The binder covers an acidic surface on a Bacillus protein annotated as tRNA-Val4, where strands, loops and a helical stretch present glutamates interspersed with tyrosines and leucines. It is a 124-residue nanobody that engages this surface through CDR2, CDR3 and its framework. All structures and effects on binding described here come from computation, not experiment.

Target sequence: MIDFIMEYSFECKRDHLGYLRVILPAELEYFSDFIEDIVSVDEADEYLKLIQDVLDGSSEEYEIQLNTTIAYIKEDQTVIEHLYTENENDRSSMETEKFKKLILDWRDKIPQRYKSDD

Starting nanobody: EVQVVESGGGLVQPGGSLRLSCAASGFTSEIIRYNWAWYRQAPGNQHERVAIIFSDGEIVYRDSVKGRFTISRDNAKNTGYLQMNSLKSEDTAVYYCATIVPPSGNSNIVTIYWGQGTQVTVSS

Residues are numbered sequentially along each chain, without an antibody scheme, and all changes are in the binder.

## Variant 1: Asn108His/Ile112Asn

In CDR3, Asn108 hydrogen-bonds to target Tyr47, pairs backbones with Gln65 and rests against Leu66, while Ile112 lies against target Glu63 and Tyr72. Changing both is predicted to weaken binding greatly. No reliable pose emerges. The histidine ring may fit poorly in asparagine's place, but either change could be responsible.

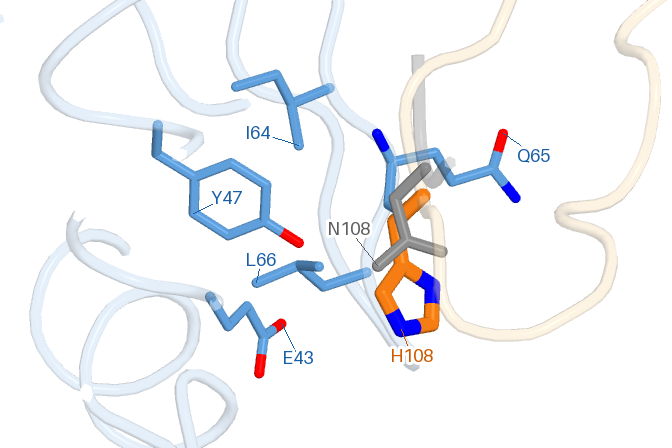
Asn108His near target Tyr47, Gln65 and Leu66, with the old side chain gray, the new one orange and target residues blue. Throughout, dashed lines are the polar contacts of just the one model drawn; the text counts only contacts that most of the models share.

## Variant 2: Val60Lys/Ser107Tyr

Val60 in CDR2 sits against target Tyr84, and Ser107 in CDR3 grazes target Glu46. Expected affinity falls sharply, and the nanobody cannot be placed with confidence. Lysine may bring an unwelcome charge to a nonpolar contact, though the added bulk at 107 could also matter.

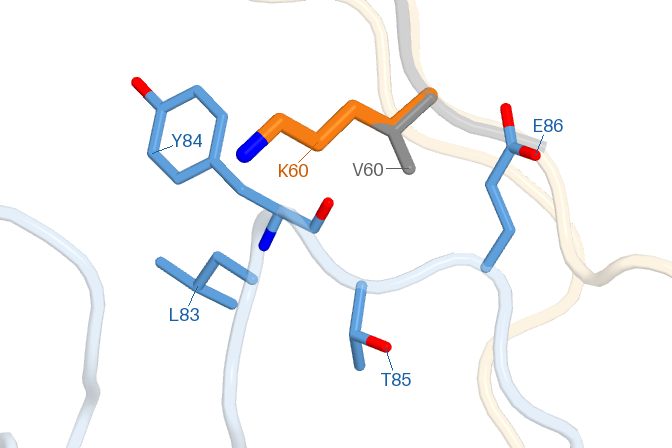
Val60Lys, overlaid on the earlier pose, near target Leu83 and Tyr84.

## Variant 3: Ile52His/Tyr61His

These CDR2 residues are peripheral, with Ile52 brushing target Leu83 and Tyr61 brushing target Glu86. The pair of changes is predicted to diminish binding. Both histidines keep those faint contacts, but framework Arg49 loses its salt bridge to target Asp90, suggesting an indirect effect on the neighboring interface.

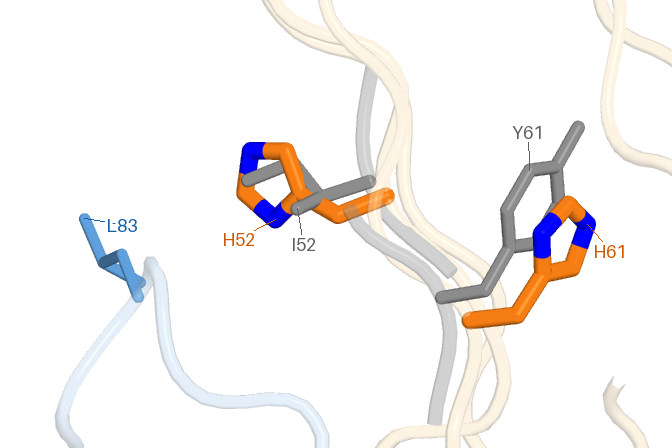
Ile52His/Tyr61His with target Leu83.

## Variant 4: Glu58Met/Val60Asp

Glu58 and Val60 of CDR2 both lean on target Tyr84. This variant is expected to reduce affinity severely, and its pose is uncertain. Aspartate may be repelled by nearby target Glu86, while methionine gives up a polar group beside the tyrosine.

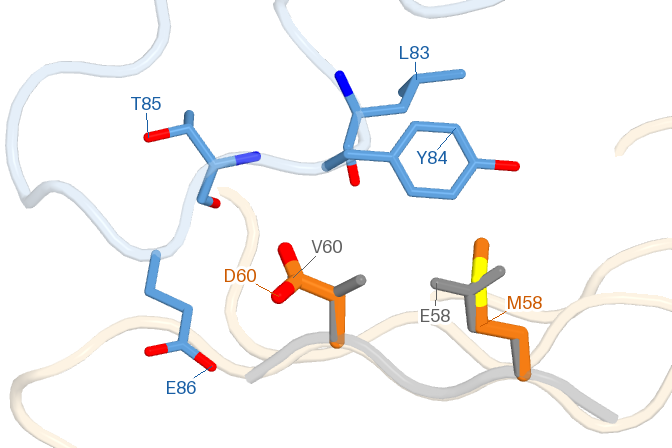
Glu58Met/Val60Asp, overlaid on the earlier pose, near target Tyr84 and Glu86.

## Variant 5: Val60Met/Ile109Val

Val60 meets target Tyr84, and Ile109 in CDR3 nestles against target Leu50 and Tyr62. Predicted binding is far weaker, with no dependable model of the complex. Both replacements remain hydrophobic, so size and shape probably matter at one or both sites.

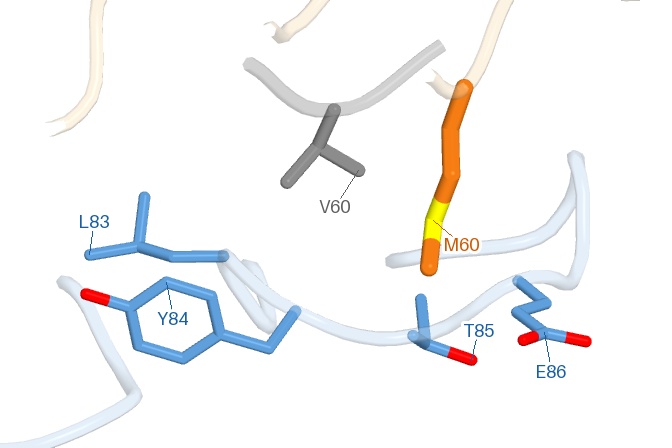
Val60Met beside target Leu83 and Tyr84.

## Variant 6: Phe54Trp/Ile112Tyr

Phe54 in CDR2 lies across target Leu83 and Tyr84, while Ile112 contacts target Glu63 and Tyr72. The two larger side chains are predicted to diminish binding substantially. Their contacts cannot be established, although crowding by either ring is plausible.

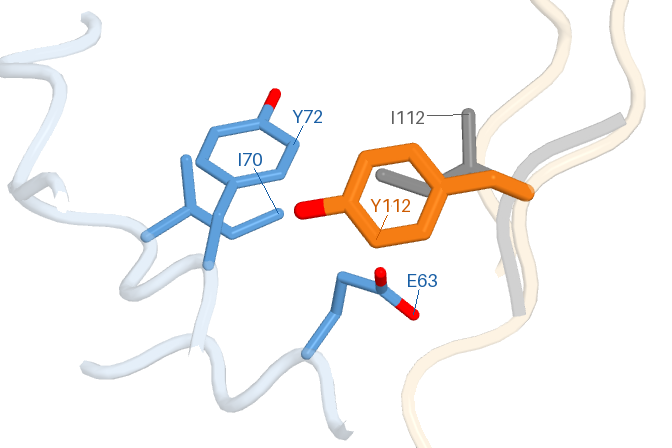
Ile112Tyr, overlaid on the earlier pose, near target Glu63, Ile70 and Tyr72.

## Variant 7: Phe54Ser/Ile109Val

These changes shorten Phe54, which covers target Leu83 and Tyr84, and Ile109, which meets target Leu50 and Tyr62. A large drop in affinity is expected. The complex has no convincing arrangement, perhaps because nonpolar surface is removed from two separate patches.

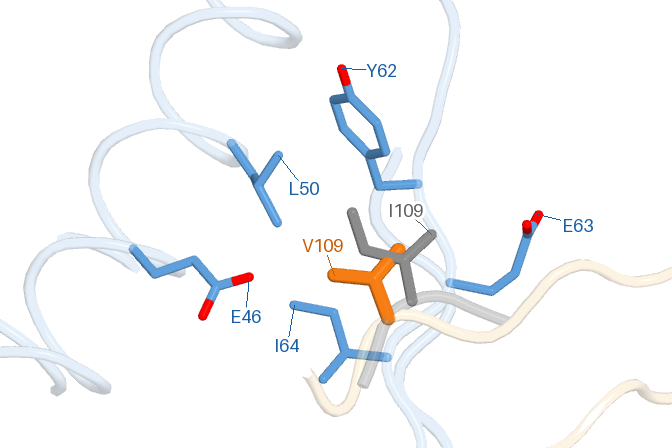
Ile109Val beside target Leu50 and Tyr62.

## Variant 8: Glu58Gly/Asn108Pro

Glu58 rests on target Tyr84, and Asn108 engages target Tyr47, Gln65 and Leu66. Together the changes are predicted to weaken binding greatly, leaving the pose unresolved. Glycine removes a side chain and proline restricts the backbone, and either could unsettle its loop.

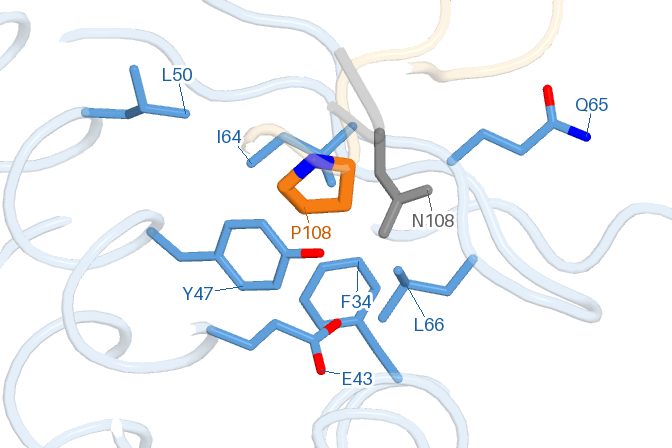
Asn108Pro, overlaid on the earlier pose, near target Tyr47, Gln65 and Leu66.

## Variant 9: Asn108Pro

Here the only residue replaced is Asn108, with its hydrogen bonds to target Tyr47 and Gln65 and its contact with Leu66. This change is expected to reduce affinity sharply. Proline keeps the backbone bond to target Gln65 and presses against Tyr47 and Ile64, but the Tyr47 hydrogen bond and Leu66 contact disappear, and the nanobody shifts. The new packing apparently cannot replace what asparagine supplies.

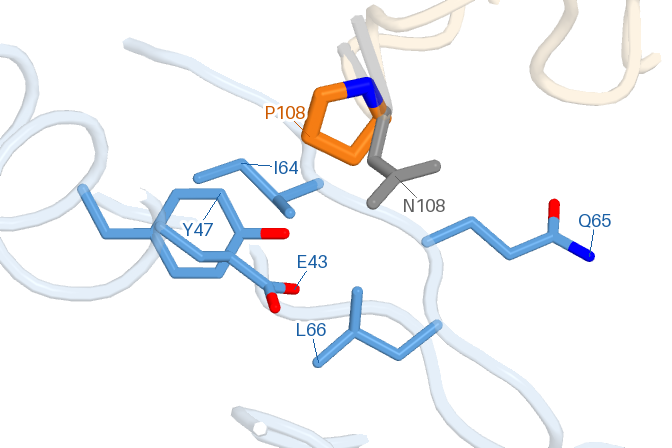
Asn108Pro among target Tyr47, Ile64 and Gln65.

## Variant 10: Phe54Val/Val110Ser

Phe54 contacts target Leu83 and Tyr84. In CDR3, Val110 pairs backbones with target Glu63 and fits against Glu63 and Gln65. Modelled binding is much diminished, and no trustworthy pose results. Serine could in principle keep the backbone bond, so lost side-chain packing at either site seems the likelier cause.

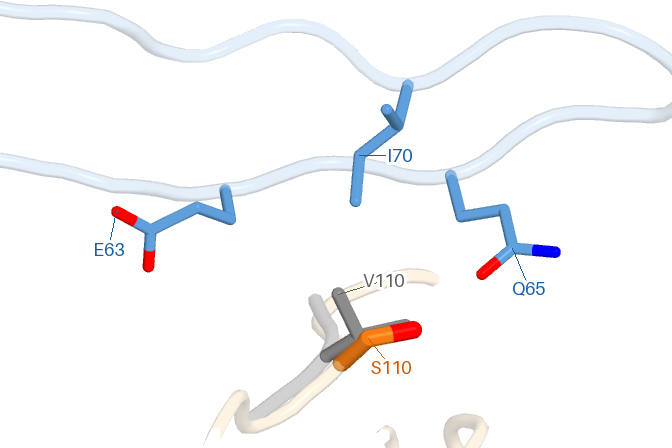
Val110Ser, overlaid on the earlier pose, near target Glu63, Gln65 and Ile70.

## Variant 11: Ile52Glu/Tyr61Asn

Ile52 and Tyr61 only skim target Leu83 and Glu86, respectively. Their replacement is predicted to weaken binding severely, with no clear placement of the nanobody. Such light contacts do not explain the loss. Extra negative charge near an acidic target, or disturbed support for CDR2, might contribute.

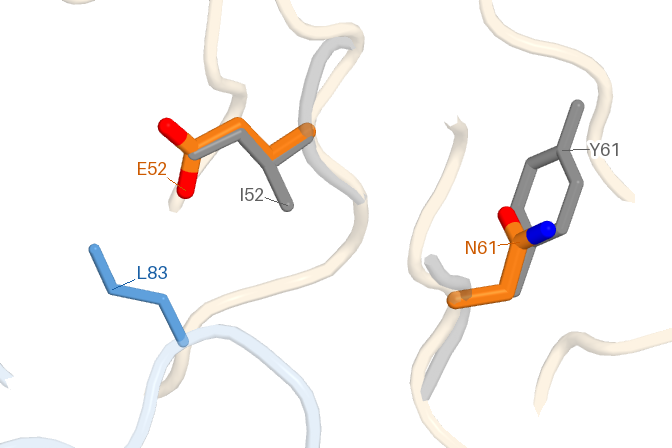
Ile52Glu/Tyr61Asn, overlaid on the earlier pose, with target Leu83.

## Variant 12: Ile109Asn/Val110Arg

Ile109 faces target Leu50 and Tyr62, while its neighbor Val110 lies along target Glu63 and Gln65. Affinity is expected to fall steeply. The new contacts are uncertain, but both changes remove branched hydrophobic residues that favor an extended backbone, which may undermine pairing with the target strand.

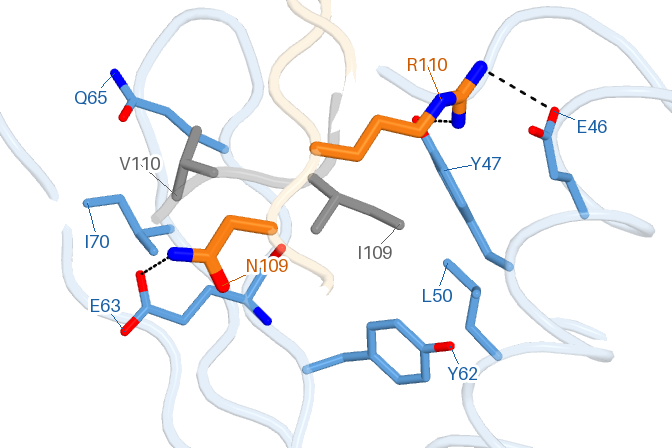
Ile109Asn/Val110Arg near target Leu50, Tyr62, Glu63 and Gln65.

## Variant 13: Asn108Gln/Val110Arg

Asn108 and Val110 make the backbone hydrogen bonds to target Gln65 and Glu63, respectively. Lengthening both side chains is predicted to diminish binding greatly. No reliable pose is found. Although arginine could complement target Glu63 in charge, a poor fit at either position may outweigh that attraction.

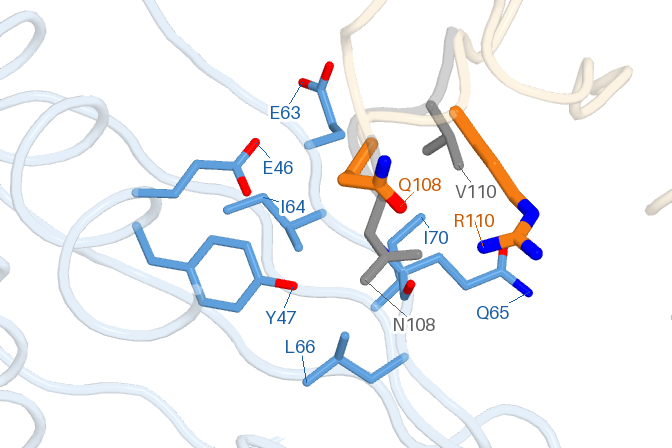
Asn108Gln/Val110Arg, overlaid on the earlier pose, near target Tyr47, Glu63 and Gln65.

## Variant 14: Glu58Pro/Ile109Gln

Glu58 touches target Tyr84, and Ile109 sits against target Leu50 and Tyr62. The variant is expected to reduce affinity markedly, and its binding geometry is undetermined. Proline may distort CDR2, while glutamine's amide may suit the leucine contact poorly.

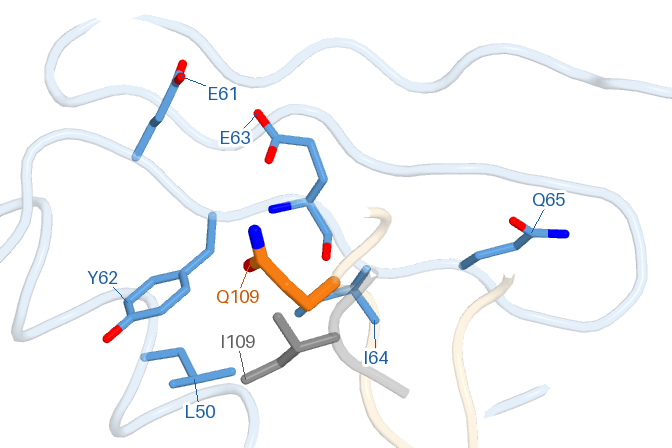
Ile109Gln, overlaid on the earlier pose, near target Leu50 and Tyr62.

## Variant 15: Ile112Thr

In the starting nanobody, still the best design so far, Ile112 lies against target Glu63 and Tyr72. Threonine is predicted to strengthen binding, and the change is carried forward. Thr112 trades that packing for side-chain and backbone hydrogen bonds to target Glu63, and binder Val110 gains contact with target Ile70. Threonine probably suits the site because it offers the glutamate a hydroxyl while staying small and branched near the backbone, a combination that asparagine and tyrosine lack.

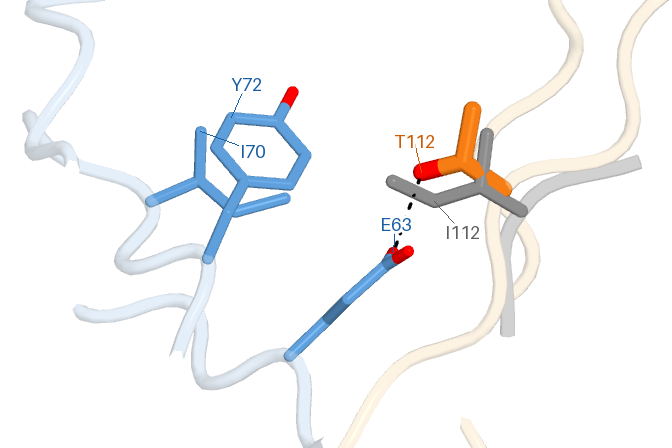
Ile112Thr beside target Glu63, Ile70 and Tyr72.

## Variant 16: Asn108Pro

With Thr112 in place, proline again replaces the asparagine that bonds to target Tyr47 and Gln65 and touches Leu66. Predicted binding is far weaker than for the best design so far. Pro108 keeps the backbone bond to target Gln65 and lies against Tyr47 and Ile64. The Tyr47 hydrogen bond is again missing, which supports a role for asparagine's amide.

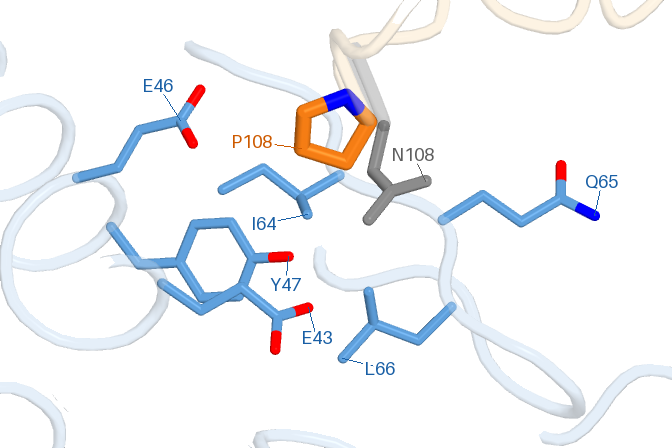
Asn108Pro near target Tyr47, Ile64, Gln65 and Leu66.

## Variant 17: Asn35Leu/Val110Asn

In the Thr112 design, Asn35 of CDR1 just reaches target Gln65, and Val110 contacts target Glu63, Gln65 and Ile70. These changes are expected to reduce affinity greatly, and they yield no credible pose. Asparagine may match target Ile70 less well than valine does, though leucine at 35 could share responsibility.

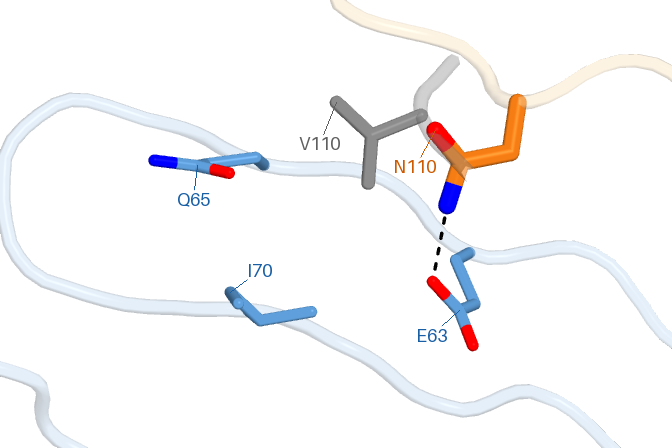
Val110Asn beside target Glu63, Gln65 and Ile70.

## Variant 18: Pro103Tyr/Thr111Arg

Within CDR3 of the Thr112 design, Pro103 has no persistent target contact and Thr111 grazes target Glu63. The pair is predicted to boost binding, and both changes are kept. Tyr103 still has no lasting partner, and Arg111 only brushes target Glu63.

Elsewhere, binder Asn35 and Glu58 gain hydrogen bonds to target Gln65 and Tyr84, respectively, and binder Ile100 settles against target Ile70. Framework Arg62 and Ser64 lose their hydrogen bonds to target Glu88. The benefit may come from a reshaped CDR3 or from added positive charge near an acidic surface, and neither change can be credited alone.

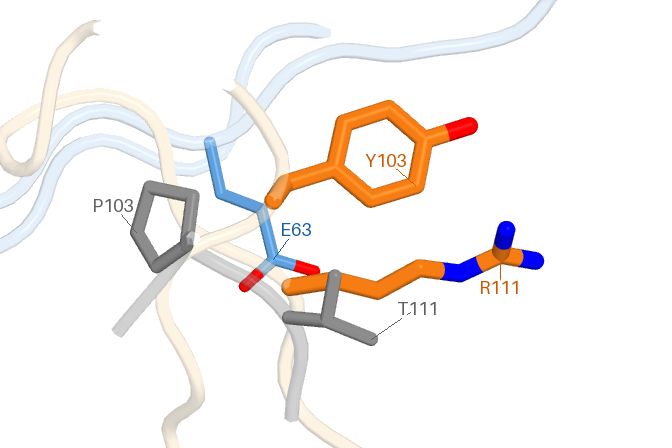
Pro103Tyr/Thr111Arg with target Glu63.

## The final design

The best design overall is Pro103Tyr/Thr111Arg/Ile112Thr. It is expected to enhance affinity greatly over the starting nanobody, and its interface is modelled with confidence.

Final nanobody: EVQVVESGGGLVQPGGSLRLSCAASGFTSEIIRYNWAWYRQAPGNQHERVAIIFSDGEIVYRDSVKGRFTISRDNAKNTGYLQMNSLKSEDTAVYYCATIVPYSGNSNIVRTYWGQGTQVTVSS

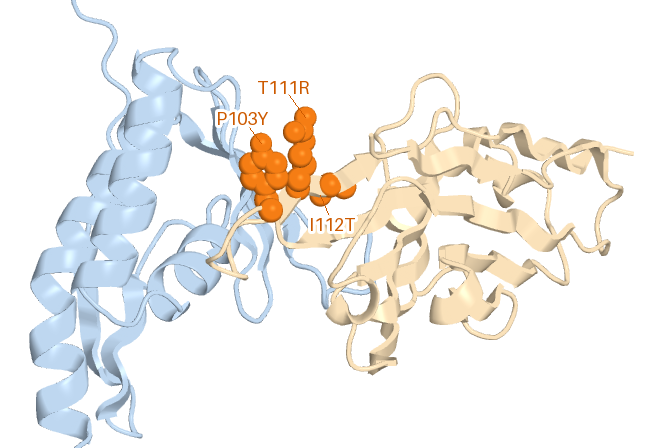
The whole final complex, with the target pale blue, the binder pale orange and side chains that differ from the start as orange spheres.

## What this target wants

The predictions favor a CDR3 that runs along the target strand, with Asn108 and Val110 pairing backbones with target Gln65 and Glu63. The preferred side chains are a short amide at 108 for target Tyr47, isoleucine at 109 for target Leu50, valine at 110 for target Ile70, and a small hydroxyl-bearing residue at 112 for target Glu63. Around them, binder Asn35, Ile100 and Asn106 engage target Gln65, Ile70 and Glu46, respectively. Tyr103 and Arg111 are favored as a pair despite little direct contact.

In a second patch, binder Phe54, Glu58 and Val60 give target Tyr84 an aromatic ring, a hydrogen-bond partner and a compact hydrophobic group. The framework adds Tyr39 against target Glu81, plus salt bridges from Arg49 to target Glu81 and Asp90, Arg62 to target Glu88, and Lys66 to target Glu86. No variant tests these framework positions.

The predictions argue most directly against proline at 108. They also disfavor resizing the hydrophobic residues at 54, 60 and 109, making those positions or 110 polar, and replacing Ile52, Glu58 or Tyr61, although this evidence comes entirely from paired changes.